Scientist: The target is a DUF4367 domain-containing protein from Roseburia.

Target sequence: MQDIINMKLEEYIPLKIIFNKDEEAVEYISYSKDKTSSLEFTVGIKSKLIKRITLLLCKEYSETTNKLVVENFEDRKIILHSDDVECSVFKTILYSNGARIILSDKNSSKYIKMDKVYFGLSDTDDIIEICVCDMSVSELEHLKKELELQ

Starting binder: NLTENERKAAEDKAILQELTAEYAMYREMLDSGKLSKEEKKEARDIIFDLVAQKFELRKRIEEYRQQ

In silico complex, binder last:
Amino acid sequence: MQDIINMKLEEYIPLKIIFNKDEEAVEYISYSKDKTSSLEFTVGIKSKLIKRITLLLCKEYSETTNKLVVENFEDRKIILHSDDVECSVFKTILYSNGARIILSDKNSSKYIKMDKVYFGLSDTDDIIEICVCDMSVSELEHLKKELELQ
Amino acid sequence: NLTENERKAAEDKAILQELTAEYAMYREMLDSGKLSKEEKKEARDIIFDLVAQKFELRKRIEEYRQQ
């Protein structure tokens, strides 16, 4: 089954991305820093596939007029294999066409694309960053508004 | 026979399980689409607090295991 992304605009939720709405039982894996920033993966218990990504809070953010582009990637599903993570770095960069959520100070060695979302991974498959490309103006303005109100 | 640290870790694990169930309940409520604007704000605030508590418990459990 091909994953289908759907960006949801909800008050008090800066970013919510839905890949799959099936009825599989889920668990939640949190990436967080200092009680000030939190991103959540919703994962199918049996499949281990990412169903949703929710950015709940992000204290550090900045903007650029540059365009976010990821050129080298693998187009396949990602399977998370870790528990909750305490992030040493957690910040969001708003681009003209998307957003980049940085979760580690390491460099990405590869990217995996799921629809318009690119997962930057280390050589040991730890998540380094999440790049969301091709966001609409309304999606970007919602993200910016919710980050400013936090 | 459990040590004091093993007993404390077990107690914290039980609390962590309860917090995890509570977290899942609020996440399902938030995802239901049935909450009012004010209820969504409250649920998000509770979820954030639960994440912080769960993380502190995970750290404390790991500290007990390393002693």
């Amino acid at each position: 089954m091909q994953d289908i992304i759907n960006m949801k605009l909800e008050e008090y939720i800066p970013l919510k991305i839905i890949f799959n709405k099936d009825e599989e039982a889920v668990e939640y894996i949190s990436y967080s820093k200092d009680k000030t920033s939190s991103l959540e993966f919703t994962v199918g218990i049996k499949s281990k596939l990412i169903k949703r990504i929710t950015l709940l809070l992000c204290k550090e953010y900045s903007e650029t007029t540059n365009k976010l582009v990821v050129e080298n990637f693998e187009d396949r599903k990602i399977i998370l294999h870790s528990d909750d993570v305490e992030c040493s770095v957690f910040k969001t960069i708003l681009y003209s066409n998307g957003a980049r959520i940085i979760l580690s100070d390491k460099n990405s060695s590869k990217y995996i694309k799921m629809d318009k979302v690119y997962f930057g991974l280390s050589d040991t498959d730890d998540i380094i960053e999440i790049c969301v490309c091709d966001m609409s103006v309304s999606e970007l303005e919602h993200l910016k508004k919710e980050l400013e109100l936090q | 026979n459990l040590t004091e640290n093993e007993r404390k870790a077990a107690e914290d694990k039980a609390i962590l399980q309860e917090l995890t169930a509570e977290y899942a309940m609020y996440r399902e409520m938030l995802d239901s689409g049935k909450l009012s604007k004010e209820e969504k704000k409250e649920a998000r605030d509770i979820i954030f607090d639960l994440v912080a508590q769960k993380f502190e418990l995970r750290k404390r459990i790991e500290e007990y295991r390393q002693q």

Every structure and effect on binding here is computed, with nothing measured by experiment.

The first trial is F55I, in the binder's second helix. What does Phe55 touch, and what happens?

Colleague: The starting design has no reliable placement, so its contacts are unknown. The variant is predicted to bind more tightly and becomes the template. Ile55 rests against target Glu86, where a compact, branched side chain may fit more easily than a ring.

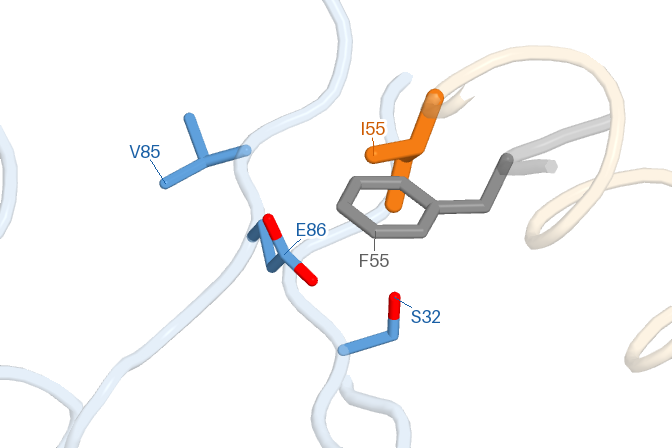
F55I beside target Ser32, Val85 and Glu86, with the old side chain gray, the new one orange and target residues blue. The close-ups each come from a single predicted structure, whose polar contacts are dashed; only those that persist from model to model count as bonds in the text.

Scientist: What about K40A, in the same helix?

Colleague: Binder Lys40 forms a salt bridge with target Glu10, hydrogen-bonds to the Glu11 backbone and lies against Tyr12. Predicted binding is much weaker, with no dependable pose. This template apparently relies on that hold on the target's loop.

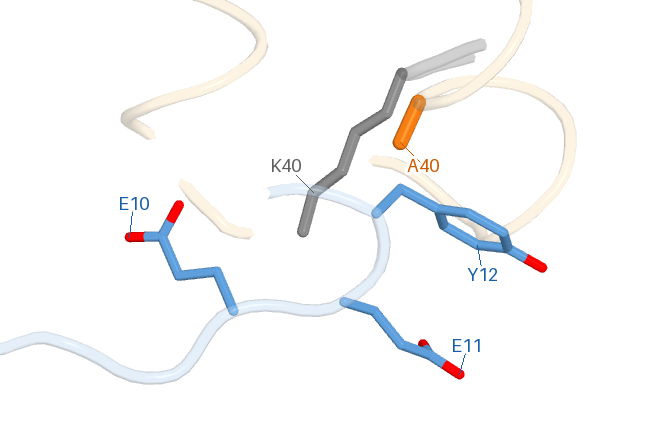
K40A with target Glu10, Glu11 and Tyr12.

Scientist: And R27H+E28I+K54F?

Colleague: In the first helix, binder Arg27 contacts target Tyr28, Glu40 and Thr54, while binder Glu28 grazes Tyr28. Binder Lys54 pairs with target Asp84. The combination is strongly disfavored by the calculation and has no settled position. Losing two salt bridges could explain this, but no single replacement can be blamed.

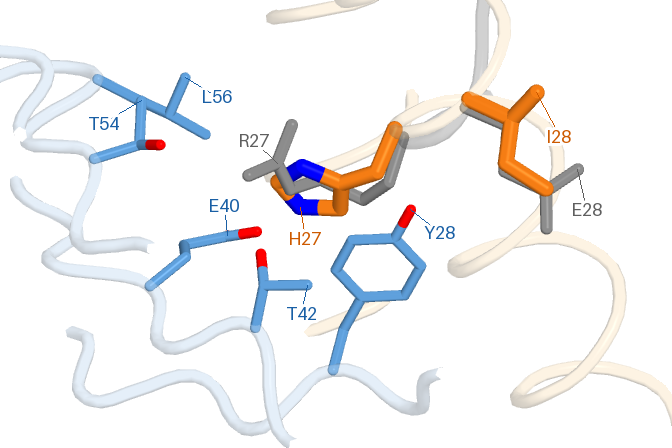
R27H+E28I overlaid on the template's pose, near target Tyr28, Glu40 and Thr54.

Scientist: How does R44T+F48Y+K59N fare?

Colleague: Binder Arg44 and Phe48 both touch target Leu57, and Phe48 also covers target Lys35 through Ser38. Binder Lys59 pairs with target Glu86. The set is predicted to be very damaging, leaving the pose uncertain. Shortening two basic side chains and adding a hydroxyl to the ring could each contribute.

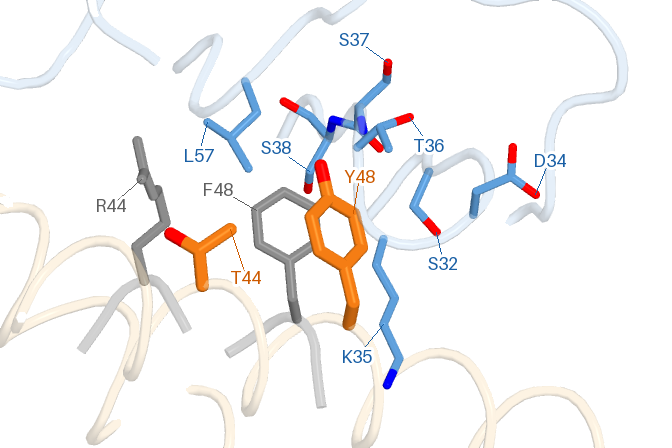
F48Y+R44T near target Lys35 through Ser38 and Leu57.

Scientist: What comes of R27H+F48Q+I55Q?

Colleague: Binder Arg27 bridges to target Glu40, Phe48 lies by target Leu57, and Ile55 meets target Glu86. The variant is predicted to bind far more weakly, with no trustworthy placement. Turning two hydrophobic contacts polar may be costly, though their effect is entangled with the histidine's.

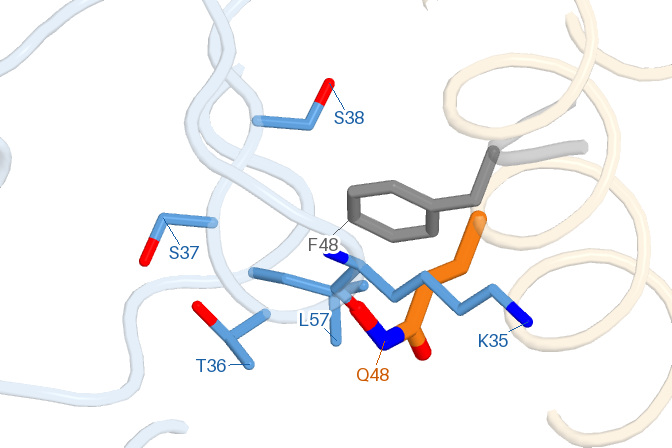
F48Q with target Lys35 through Ser38 and Leu57.

Scientist: And R27A+V51T+A52F?

Colleague: Alongside Arg27's contacts, these involve binder Val51 against target Ser30 and binder Ala52 against target Lys35. They are predicted to be tolerated, with no real gain, so the template stays. Binder Ala27 keeps only target Tyr28, Thr51 skims target Ser30 and Ser32, and Phe52 spreads over target Ser32 through Lys35. Binder Tyr23 gains a hydrogen bond to target Ser30. Arg27's salt bridge seems dispensable here, although gains may mask losses.

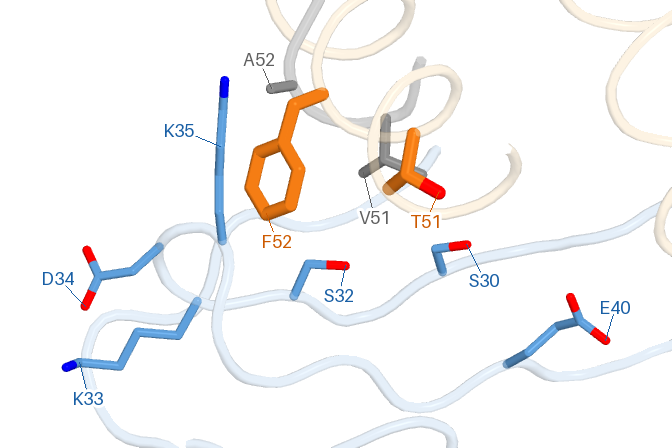
A52F+V51T near target Ser30 and Ser32 through Lys35.

Scientist: What does K41Y do?

Colleague: Binder Lys41, in the second helix, has no consistent target partner. Predicted binding is much weaker, and the pose becomes unreliable. The contacts don't explain why.

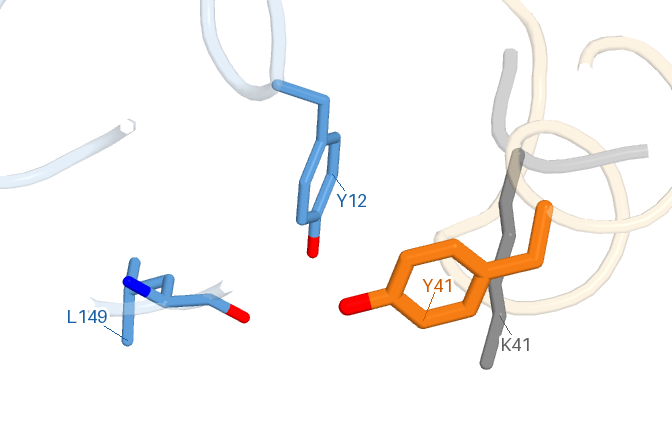
K41Y with target Tyr12 and Leu149.

Scientist: How about R27A+R44K+F48I?

Colleague: Binder Arg27 reaches target Tyr28, Glu40 and Thr54, while binder Arg44 and Phe48 share target Leu57. This set is strongly favored by the calculation and becomes the template. Binder Lys44 hydrogen-bonds to the backbones of target Tyr12 and Leu56 and lies along Leu56 and Leu57. Binder Ile48 touches target Lys35 and Leu57, and Ala27 keeps target Tyr28. Binder Tyr23 again bonds to target Ser30, while binder Leu30 leaves target Ile13. Smaller side chains may let the helices seat better, but this trial cannot divide the credit.

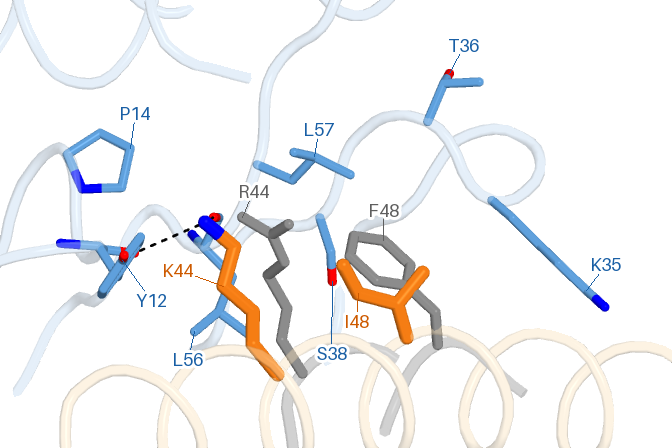
R44K+F48I near target Tyr12, Lys35, Leu56 and Leu57.

Scientist: What happens with K44R?

Colleague: Binder Lys44 holds those two backbone hydrogen bonds. The reversal is predicted to bind more weakly. Arginine keeps the bond to target Tyr12 and some contact with Leu56, but loses the Leu56 bond and the Leu57 contact. Charge alone seems insufficient, and lysine's small amino tip probably fits between the two carbonyls better.

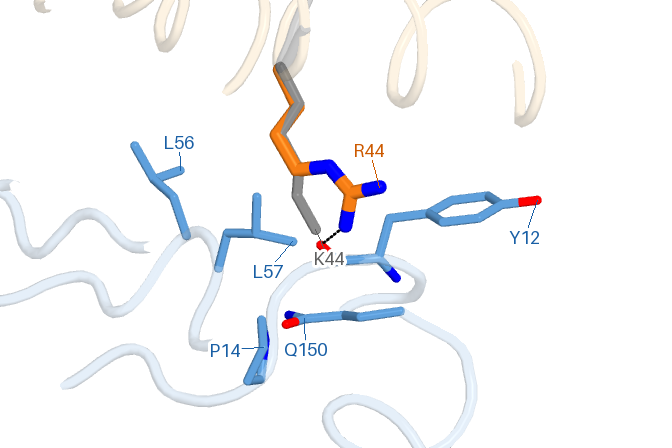
K44R with target Tyr12, Leu56 and Leu57.

Scientist: And A24V+A52Q+K59E?

Colleague: Binder Ala24 sits against target Tyr28, Ala52 against target Lys35, and Lys59 pairs with target Glu86. The calculation strongly disfavors the set and finds no convincing placement. Glu59 could repel the target's glutamate, and valine could crowd its tyrosine, but neither effect is isolated.

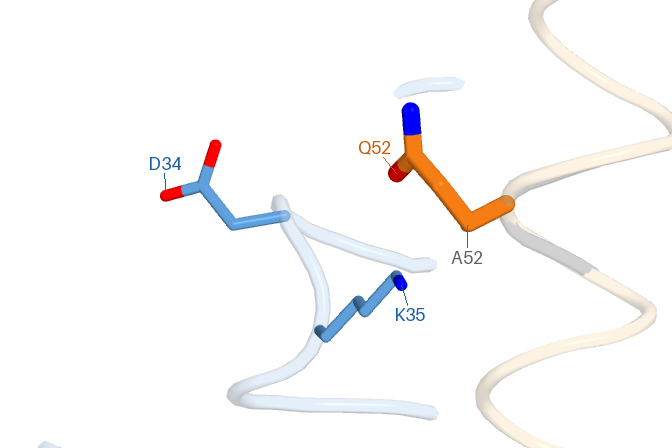
A52Q overlaid on the template's pose, beside target Asp34 and Lys35.

Scientist: What about I47M, in the second helix?

Colleague: Binder Ile47 only brushes target Leu56. The replacement is predicted to be advantageous and joins the template. Met47 itself just grazes target Glu40 and Leu56, but binder Ile48 gains target Ser38 and binder Val51 gains target Asp84. The benefit may be indirect, with a flexible, unbranched side chain letting its neighbours settle.

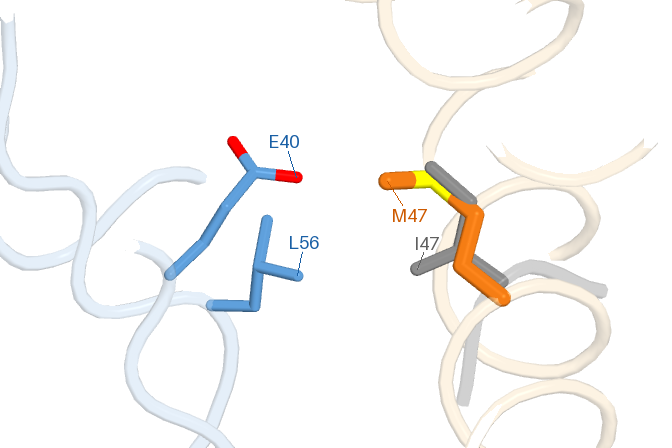
I47M with target Glu40 and Leu56.

Scientist: How does Y23L fare, in the first helix?

Colleague: Binder Tyr23 leans on target Tyr28 and Glu40 and hydrogen-bonds to Ser30 and Glu40. Predicted binding is far weaker. Leucine scarcely reaches target Ser30 and Glu40, and binder Lys40 and Val51 lose contacts too, although binder Asp31 gains one with target Arg52. The ring and hydroxyl together probably anchor the binder on these strands.

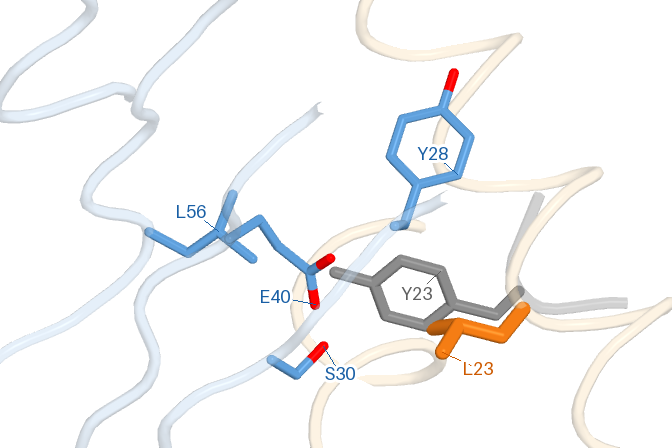
Y23L with target Tyr28, Ser30 and Glu40.

Scientist: And K44F?

Colleague: Binder Lys44 links the backbones of target Tyr12 and Leu56. Phenylalanine is predicted to be very damaging. It touches target Tyr12, Ile13 and Leu56 but cannot donate side-chain hydrogen bonds. Hydrophobic contact apparently cannot make up for leaving those carbonyls without their partner.

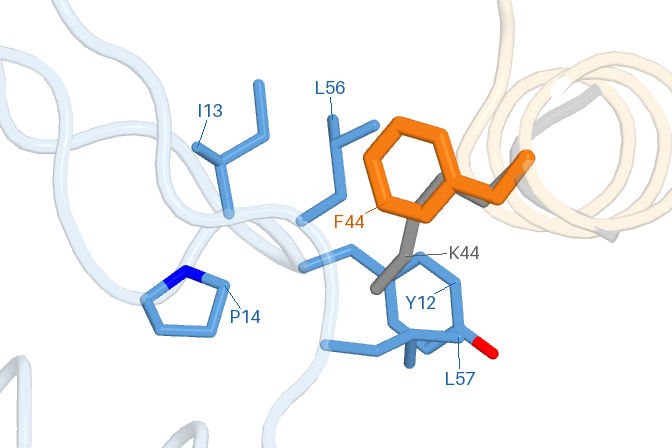
K44F near target Tyr12, Ile13 and Leu56.

Scientist: What does I48F do?

Colleague: Binder Ile48 nestles against target Lys35, Ser38 and Leu57. The variant is predicted to bind more weakly. The ring keeps these partners and adds target Ser37, but binder Tyr23 loses its bond to target Ser30, and binder Lys37 its salt bridge to target Glu11. The extra bulk may shift the binder at the expense of polar contacts elsewhere.

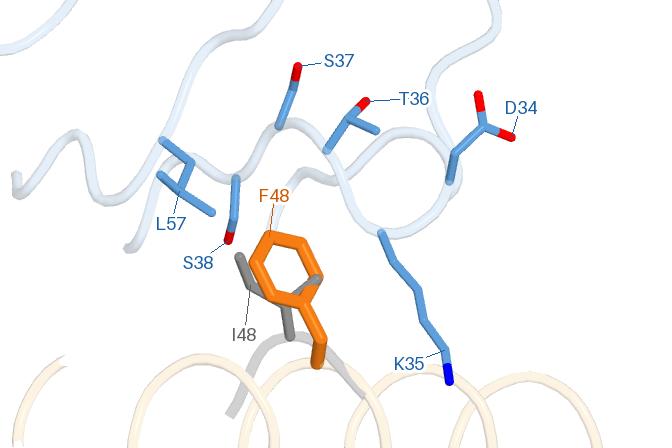
I48F with target Lys35, Ser37, Ser38 and Leu57.

Scientist: How about A52F by itself?

Colleague: Binder Ala52 touches target Lys35. The replacement is predicted to be tolerated, about level with the template, which stays. Phe52 reaches target Ser32, Lys33, Lys35 and Glu86. There seems to be room, but these polar neighbours may offer a ring little reward.

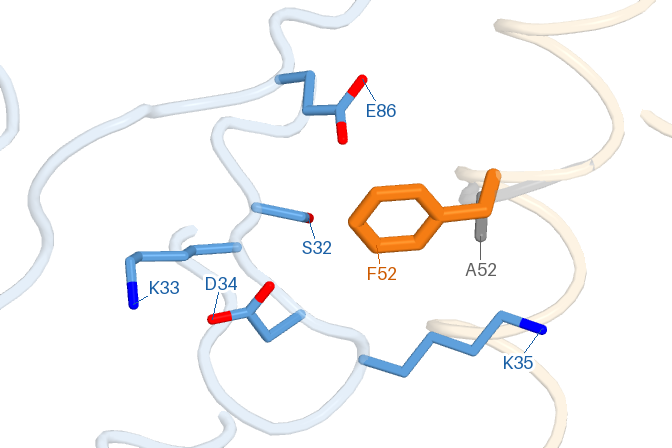
A52F near target Ser32, Lys33, Lys35 and Glu86.

Scientist: And A27L+K41M+M47D?

Colleague: Binder Ala27 meets target Tyr28, Lys41 now lies against target Tyr12, and Met47 skims target Glu40 and Leu56. The set is heavily disfavored by the calculation, with no stable placement. Aspartate beside the target's Glu40 is a plausible cause, though the other replacements may matter as well.

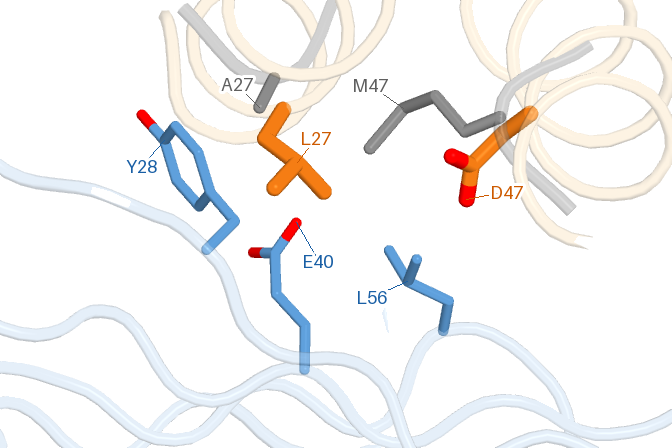
A27L+M47D overlaid on the template's pose, near target Tyr28, Glu40 and Leu56.

Scientist: What does K40A do on the present template?

Colleague: Binder Lys40 still bonds to the target's Glu11 backbone and touches Tyr12, but lacks the Glu10 salt bridge. Predicted binding is essentially unchanged, so the template keeps lysine. Ala40 has no persistent contact. With binder Lys44 now also holding this loop, Lys40 may be less necessary than it was.

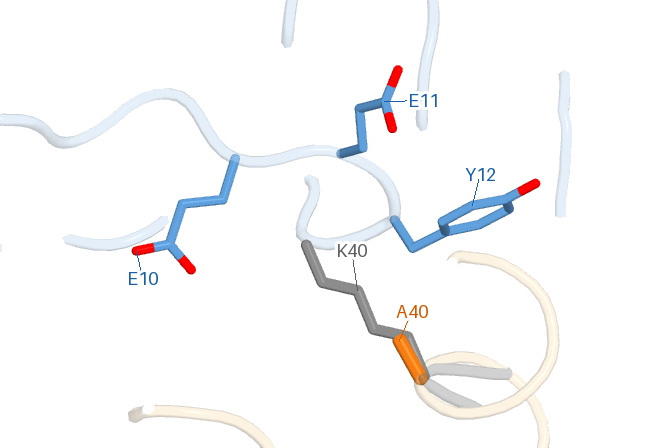
K40A beside target Glu10, Glu11 and Tyr12.

Scientist: And K44E?

Colleague: Binder Lys44 donates hydrogen bonds to target Tyr12 and Leu56 and lies along Leu57. Glutamate is predicted to be highly damaging, and no credible pose remains. A carboxylate cannot donate those bonds and is probably repelled by the carbonyl oxygens.

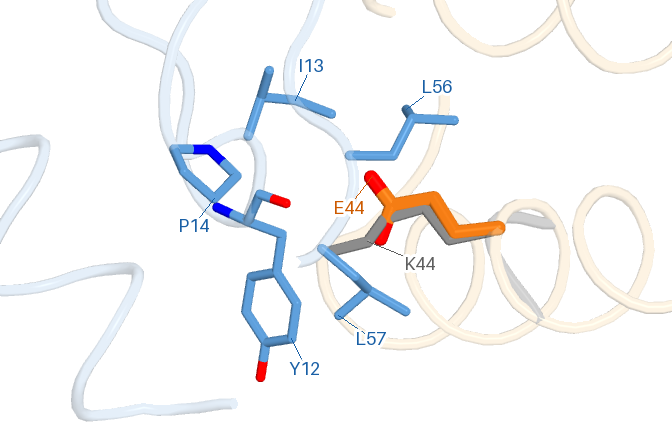
K44E overlaid on the template's pose, near target Tyr12, Leu56 and Leu57.

Scientist: Which design comes out best overall?

Colleague: The template carrying R27A+R44K+I47M+F48I+F55I. It is predicted to bind far more tightly than the start, and its interface is modelled with confidence.

Final binder: NLTENERKAAEDKAILQELTAEYAMYAEMLDSGKLSKEEKKEAKDIMIDLVAQKIELRKRIEEYRQQ

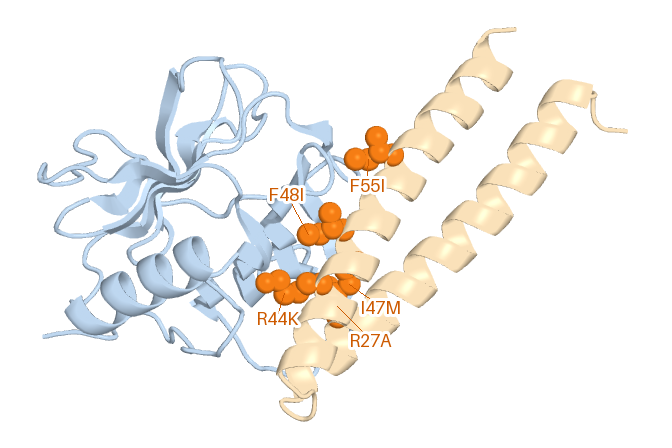
The final complex, with the target pale blue, the binder pale orange and side chains that differ from the start as orange spheres.

Scientist: What does this target want from a binder?

Colleague: The predictions favor two anchors: tyrosine at binder position 23, against target Tyr28, Ser30 and Glu40, and lysine at 44, bonding to the backbones of target Tyr12 and Leu56. They prefer isoleucine to phenylalanine at binder positions 48 and 55, and methionine to isoleucine at 47. Alanines at 24 and 27 lie against target Tyr28, though neither is tested alone.

Salt bridges surround this core in the model. Binder Lys54, Arg58 and Lys59 face target Asp83, Asp84 and Glu86, and binder Lys37 meets target Glu11. Binder Asp31 pairs with target Lys16 and Arg52, and binder Asp49 with target Lys35. Binder position 52 accepts alanine or phenylalanine, and Lys40 appears dispensable only in the improved template.

The predictions argue against leucine at binder position 23, against arginine, phenylalanine or glutamate at 44, and against tyrosine at 41, at least in the early template. Less certainly, since the evidence comes from combined replacements, they discourage acidic side chains facing the target's glutamates and polar ones at 48 and 55.